A nanobody against a Maricaulis response regulator

Our target was a response regulator from Maricaulis, or possibly one domain of it.

Target sequence: MRRVLLVEDDAADAELVAEAMTRHARTLQLEHVPSGQAAWSLLRQRSLQGREKLPACILLDMVLGEHDGVWFLSRMQRLASVRDLPVLVLSQRADAVVRAREFPNVVGAVEKPAMDHERRQLVEAVLRLAGGMGVSA

Starting nanobody: QVQLQESGGGLVQAGGSLRLSCAASGSITSSTAMGWYRQAPGKQRELVAVILNTSATYADSVKGRFTISRDNAKNTVYLQMDSLRPEDTAVYYCNAYDMLFFEDDYWGQGTQVTVSS

This is the structural model for those sequences.
């Protein structure tokens, strides 16, 4: 049972992701936290419980209120057990993508899935990461 | 595979303008980000501008003077450089990468821009 962690403070945007995952990626469990701080607390707790408790990949909105996506990514770099977890950014704004690419574990960017092609793109990316990422290295 | 060919570099006096072009061939999609980097002698390569879809971002040092644009019919990205300064002197490189997965960056050979005072 592979976990995907969604970090998204907007409830409507989180629901769009949840709908896409429920329809097209039923073999994956989507977990949602509303902030970078909550995401960081979860990763720290799960890393102490064992590698199998960590998410297979993270879906990250770069724009979060306090403790934004950059803050969260910076924290991930400081902890060896989590700094290689793959992150997919939910944005195609040029400034957000350029900033996120500075982090080695950010592996791509997609739009939030409002339209069918965006849903398929997100699901395809998540299935590739959860099926072929460094979880089984 | 993506191949990138820059053109439009040259010598220009301060205050002048140049337009760089980068023609792309190969597998370019709507998820391909394209942009320009530059490297002056003895310095590290630095971002100038990136365009993806309708969104663009610029280095602070060029905001208001440089404009990136893209012609999808020609698979070509442009950098319009106005109000050029001697500190803009560098080799300018075209860059492309797929936003869906950041696996491969593609780079052109570079074109020299020299701004004389």
């Amino acid at each position: 049972m592979r976990r995907v962690l969604l970090v998204e403070d907007d409830a409507a945007d989180a629901e769009l992701v949840a709908e896409a995952m429920t329809r097209h990626a039923r073999t994956l469990q989507l977990e949602h936290v509303p902030s970078g701080q909550a995401a960081w607390s979860l990763l720290r707790q799960r890393s102490l419980q064992g590698r199998e408790k960590l998410p297979a990949c993270i879906l990250l909105d770069m724009v979060l209120g306090e403790h934004d996506g950059v803050w969260f990514l910076s924290r991930m770099q400081r902890l060896a057990s989590v700094r290689d977890l793959p992150v997919l950014v939910l944005s195609q704004r040029a400034d957000a993508v350029v900033r996120a690419r500075e982090f080695p574990n950010v592996v791509g960017a997609v739009e939030k899935p409002a339209m069918d092609h965006e849903r398929r793109q997100l699901v395809e990316a998540v299935l590739r990461l959860a099926g072929g990422m460094g979880v089984s290295a | 595979q993506v191949q990138l060919q820059e053109s439009g570099g040259g010598l220009v006096q301060a205050g002048g303008s140049l337009r760089l072009s980068c023609a792309a061939s190969g597998s370019i999609t709507s998820s391909t980000a394209m942009g320009w980097y530059r490297q002056a002698p003895g310095k590290q390569r630095e971002l100038v501008a990136v365009i993806l879809n309708t969104s663009a971002t610029y280095a602070d040092s060029v905001k208001g003077r440089f404009t990136i644009s893209r012609d999808n019919a020609k698979n070509t990205v442009y950098l319009q450089m106005d109000s050029l300064r001697p500190e803009d002197t560098a080799v300018y490189y075209c860059n492309a990468y797929d936003m869906l997965f950041f696996e491969d960056d593609y780079w052109g050979q570079g074109t020299q821009v020299t701004v004389s005072s």

The site ran from the target's Q92 loop and the helix after it, across a strand around A109, to the helix bearing Q121 and R128. Numbering is sequential along each chain, not an antibody scheme. All the complexes were modelled, so every structure and binding outcome here is a prediction rather than a measurement.

1. We began with T57S in CDR2, where the threonine rested against target A94 and D95. The mutation seemed not to matter for predicted binding. Serine kept both contacts, suggesting the methyl group was dispensable, although binder N53 lost its hydrogen bond to target Q92.

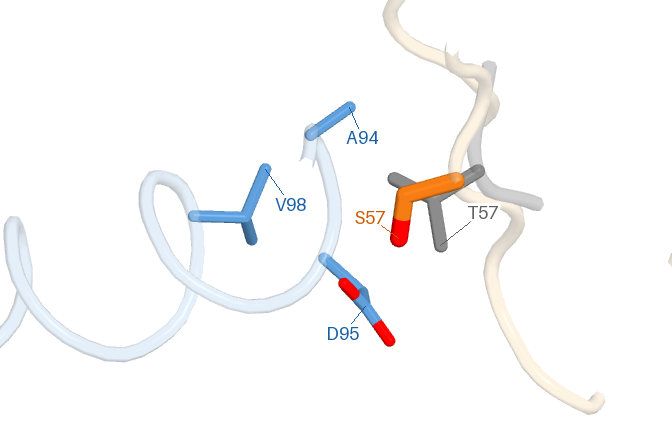
T57S beside target A94, D95 and V98, with the old side chain gray, the new one orange and target residues blue. Only one of the repeated predictions is pictured each time, with dashes for its possible hydrogen bonds; some don't hold up in repeat predictions, and the text doesn't count them.

2. L100R replaced a CDR3 leucine that lay against target Q121. My read of the prediction: probably no real difference in affinity. Arginine only grazed the target, and binder F101 left target A125, so the leucine's packing apparently counted for little.

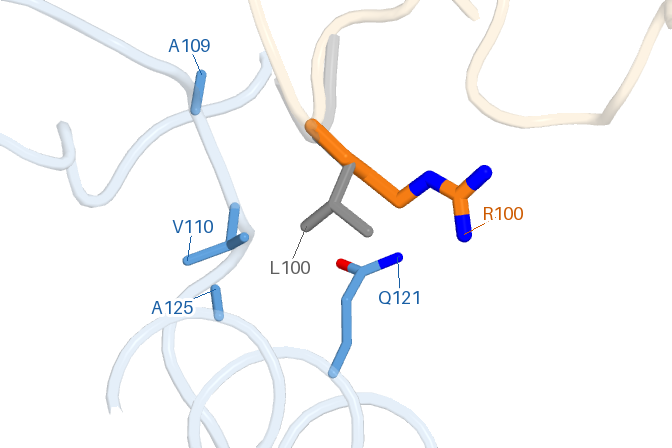
L100R with target A109, V110, Q121 and A125.

3. S55V changed a CDR2 serine that touched target R93 and hydrogen-bonded to the backbone of target A94. In the model, this mutant bound far less strongly than the running best. No reliable pose emerged. Valine is branched and lacks a hydroxyl, so it presumably could neither fit as closely nor make that bond.

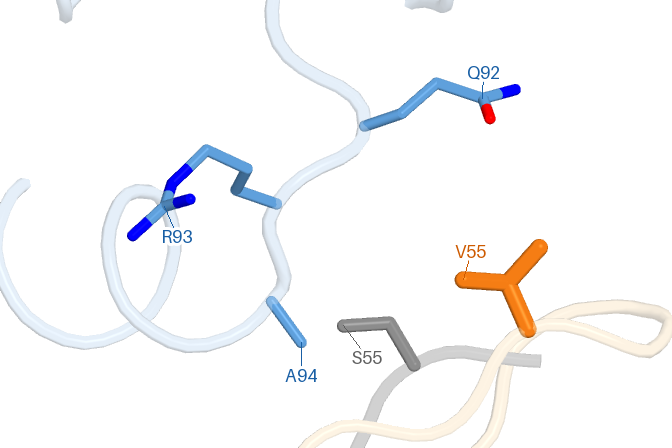
S55V with target Q92, R93 and A94.

4. S55R put a long, charged side chain at the same contact with target R93 and A94. It was expected to weaken binding greatly. The model found no convincing placement. Arginine can donate hydrogen bonds, but probably not from so short a distance.

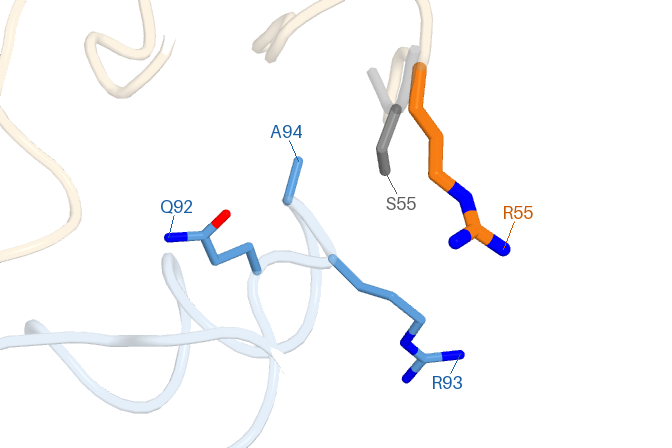
S55R with target Q92, R93 and A94.

5. N53Q+S55Y altered that serine along with the CDR2 asparagine that hydrogen-bonded to target Q92. The predicted effect on binding was strongly negative. The pose was uncertain, and the mutations could not be separated, though the earlier serine replacements made me suspect the tyrosine.

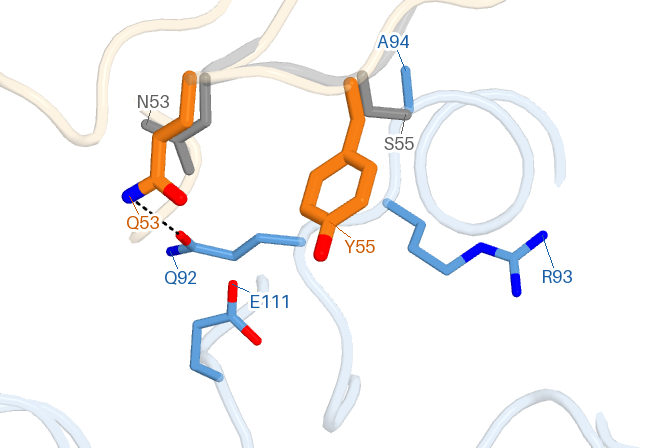
N53Q+S55Y with target Q92, R93, A94 and E111.

6. Y97L+F101L replaced two CDR3 aromatics: the tyrosine against target R101, and the phenylalanine against target A125 and R128. The pair seemed to make little difference to modelled binding. Binder L97 still met target R101, and binder L101 met target R128 and L129. Binder D105 lost its salt bridge to target R101, while binder M99 and L100 found new packing. Leucine was apparently hydrophobic enough for both places.

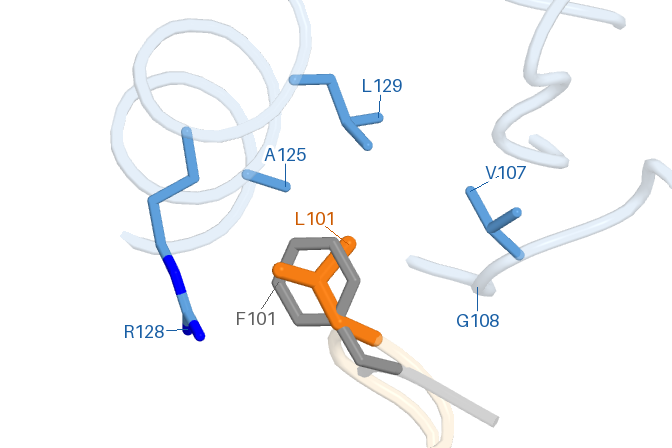
F101L with target V107, G108, A125, R128 and L129.

7. M99Q changed a CDR3 methionine that leaned on target Q92 and made a backbone-to-backbone hydrogen bond with target A109. The computed affinity was probably no different. Glutamine gave up the packing but kept the backbone bond, perhaps the more important contact.

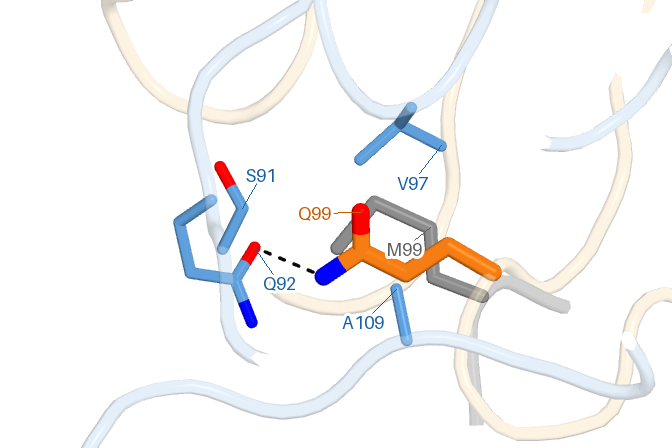
M99Q with target S91, Q92, V97 and A109.

8. L52R+F101G changed a CDR2 leucine touching target Q92 and the phenylalanine on target A125 and R128. This mutant appeared, by prediction, to bind much more weakly than the running best. It had no dependable pose. Crowding by arginine or lost hydrophobic contact at glycine could each have been responsible.

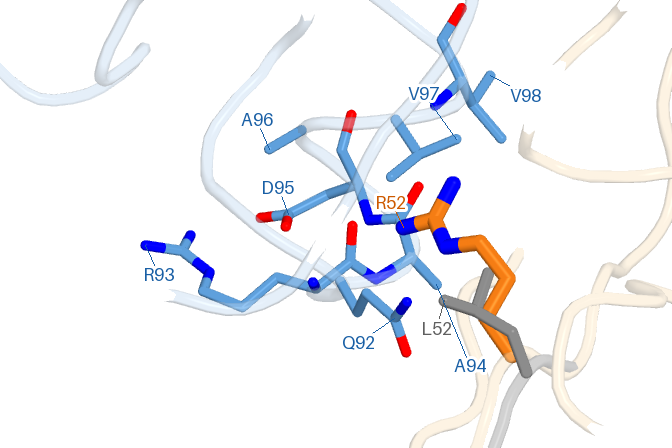
L52R, laid onto the earlier design's pose, with target residues Q92 through V98.

9. A56K replaced a CDR2 alanine that just brushed target A94. It was expected to leave binding as it was. Lysine made equally little contact, probably because it pointed toward solvent.

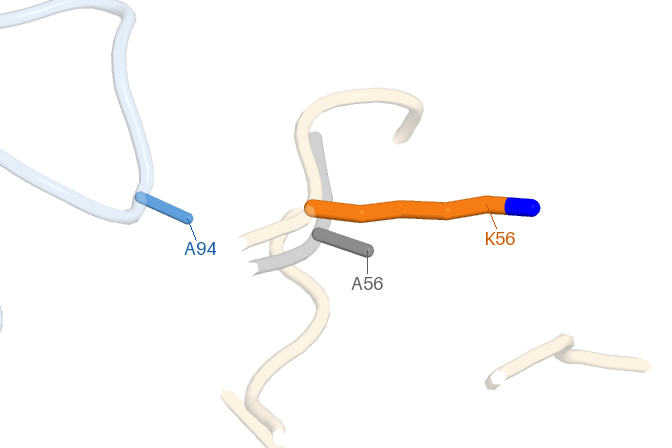
A56K with target A94.

10. Y97V+F102L changed the tyrosine on target R101 and a CDR3 phenylalanine nestled among target V97, R101, V106, V107 and G108. The effect on predicted binding was negative. Valine still touched target R101, but leucine lost target V97 and V106, along with the backbone hydrogen bond to target V107. I suspected an underfilled pocket, though neither mutation was tried alone.

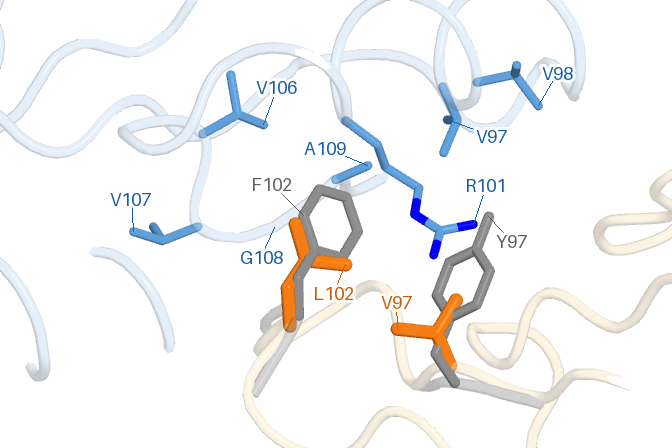
Y97V+F102L with target V97, V98, R101 and V106 through A109.

11. S55W brought the largest side chain to the serine's place beside target R93 and A94. It seemed to hurt predicted binding badly. No trustworthy pose was found, plausibly because an indole could not fit so near the target backbone.

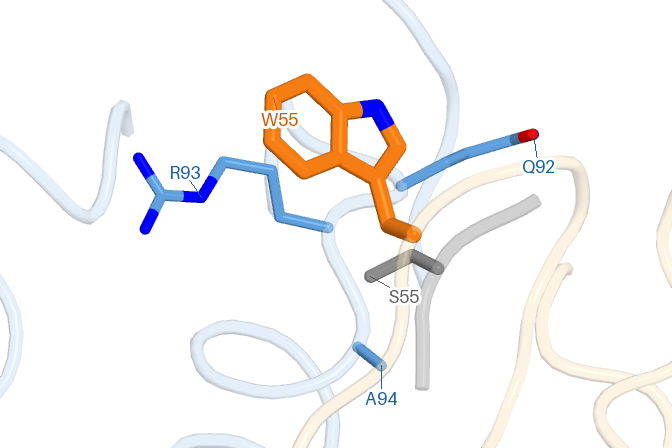
S55W with target Q92, R93 and A94.

12. M99R returned to the methionine that touched target Q92 and bonded to the backbone of target A109. My read of the model: probably a gain in affinity. Arginine kept the backbone bond, packed against target A109 and E111, and formed a salt bridge with E111. Since neutral glutamine had brought no gain, charge and reach were the likely reasons. This mutant became the running best, and M99R was carried forward.

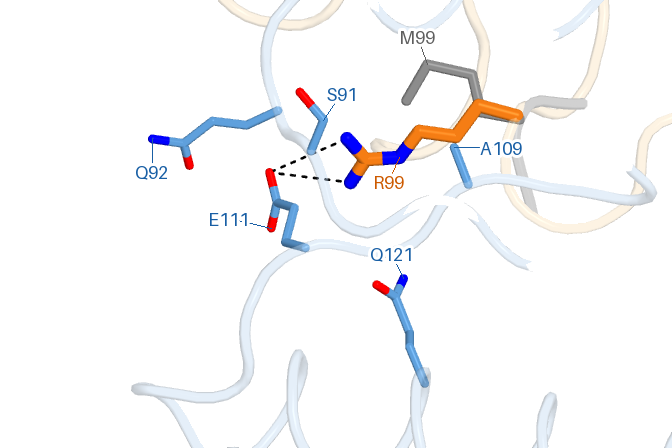
M99R with target S91, Q92, A109, E111 and Q121.

13. S31N+T57S changed a CDR1 serine that skimmed target Q121 and the threonine that now touched target A94, D95 and V98. The modelled mutant seemed to bind about as strongly as the running best. Asparagine hydrogen-bonded to target Q121, while binder S57 lost target V98 and framework L47 picked it up. Small gains and losses may have cancelled.

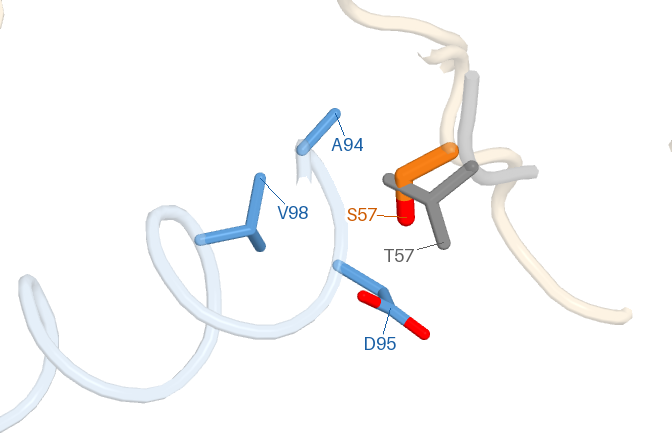
T57S with target A94, D95 and V98.

14. S55Y, now without N53Q, replaced the serine that packed against target R93 and A94 and bonded to the latter's backbone. It was expected to weaken binding sharply. Tyrosine lay against target Q92 and R93, but the hydrogen bond was gone. A hydroxyl at the end of a ring apparently could not substitute for serine's.

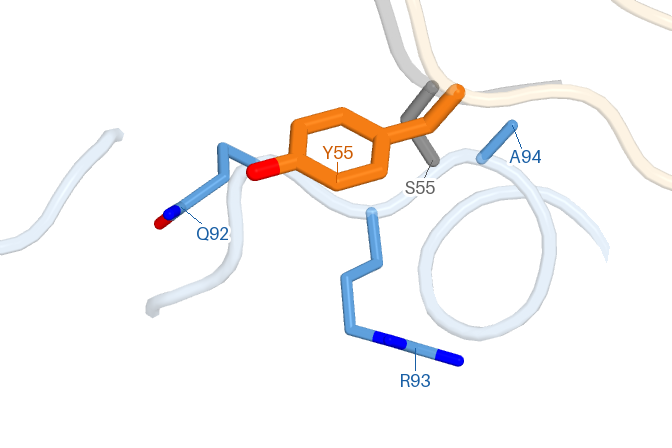
S55Y with target Q92, R93 and A94.

15. S31N+A33V combined two CDR1 mutations, at the serine skimming target Q121 and an alanine with no consistent target contact. The predicted effect on binding was positive. Asparagine again bonded to target Q121, while valine only brushed target V97. Binder R99 gained a hydrogen bond to the backbone of target S91, and binder F101 added target V107 and L129. Valine may have helped seat CDR3, but it was never tried alone. Both mutations were kept.

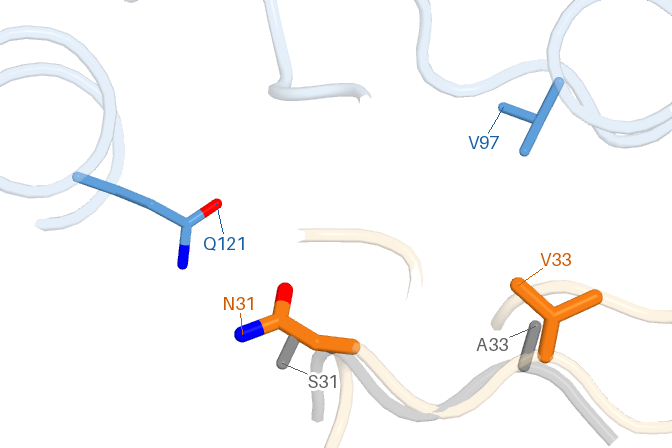
S31N+A33V with target V97 and Q121.

The best design overall was therefore S31N+A33V+M99R, with a confidently modelled interface and predicted binding far better than at the start.

Final nanobody: QVQLQESGGGLVQAGGSLRLSCAASGSITSNTVMGWYRQAPGKQRELVAVILNTSATYADSVKGRFTISRDNAKNTVYLQMDSLRPEDTAVYYCNAYDRLFFEDDYWGQGTQVTVSS

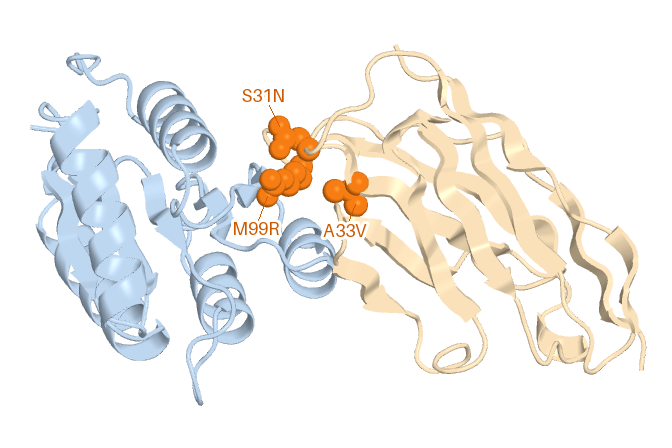
The final complex, with the target pale blue, the binder pale orange and the side chains that differ from the start as orange spheres.

So what did this target want? The predictions favored serine at binder position 55, close to the backbone of target A94, and arginine at 99, pairing with target E111 while its backbone held target A109. They favored keeping phenylalanine at binder 102 in the pocket by target V97 and V106, and hydrophobic side chains at binder 97 and 101, where leucines sufficed. Asparagine at binder 31 and valine at 33 were favored together, while binder positions 56, 57 and 100 tolerated the mutations tried. Above all, the predictions argued against anything bulkier at binder 55, and against the pairs L52R+F101G and Y97V+F102L.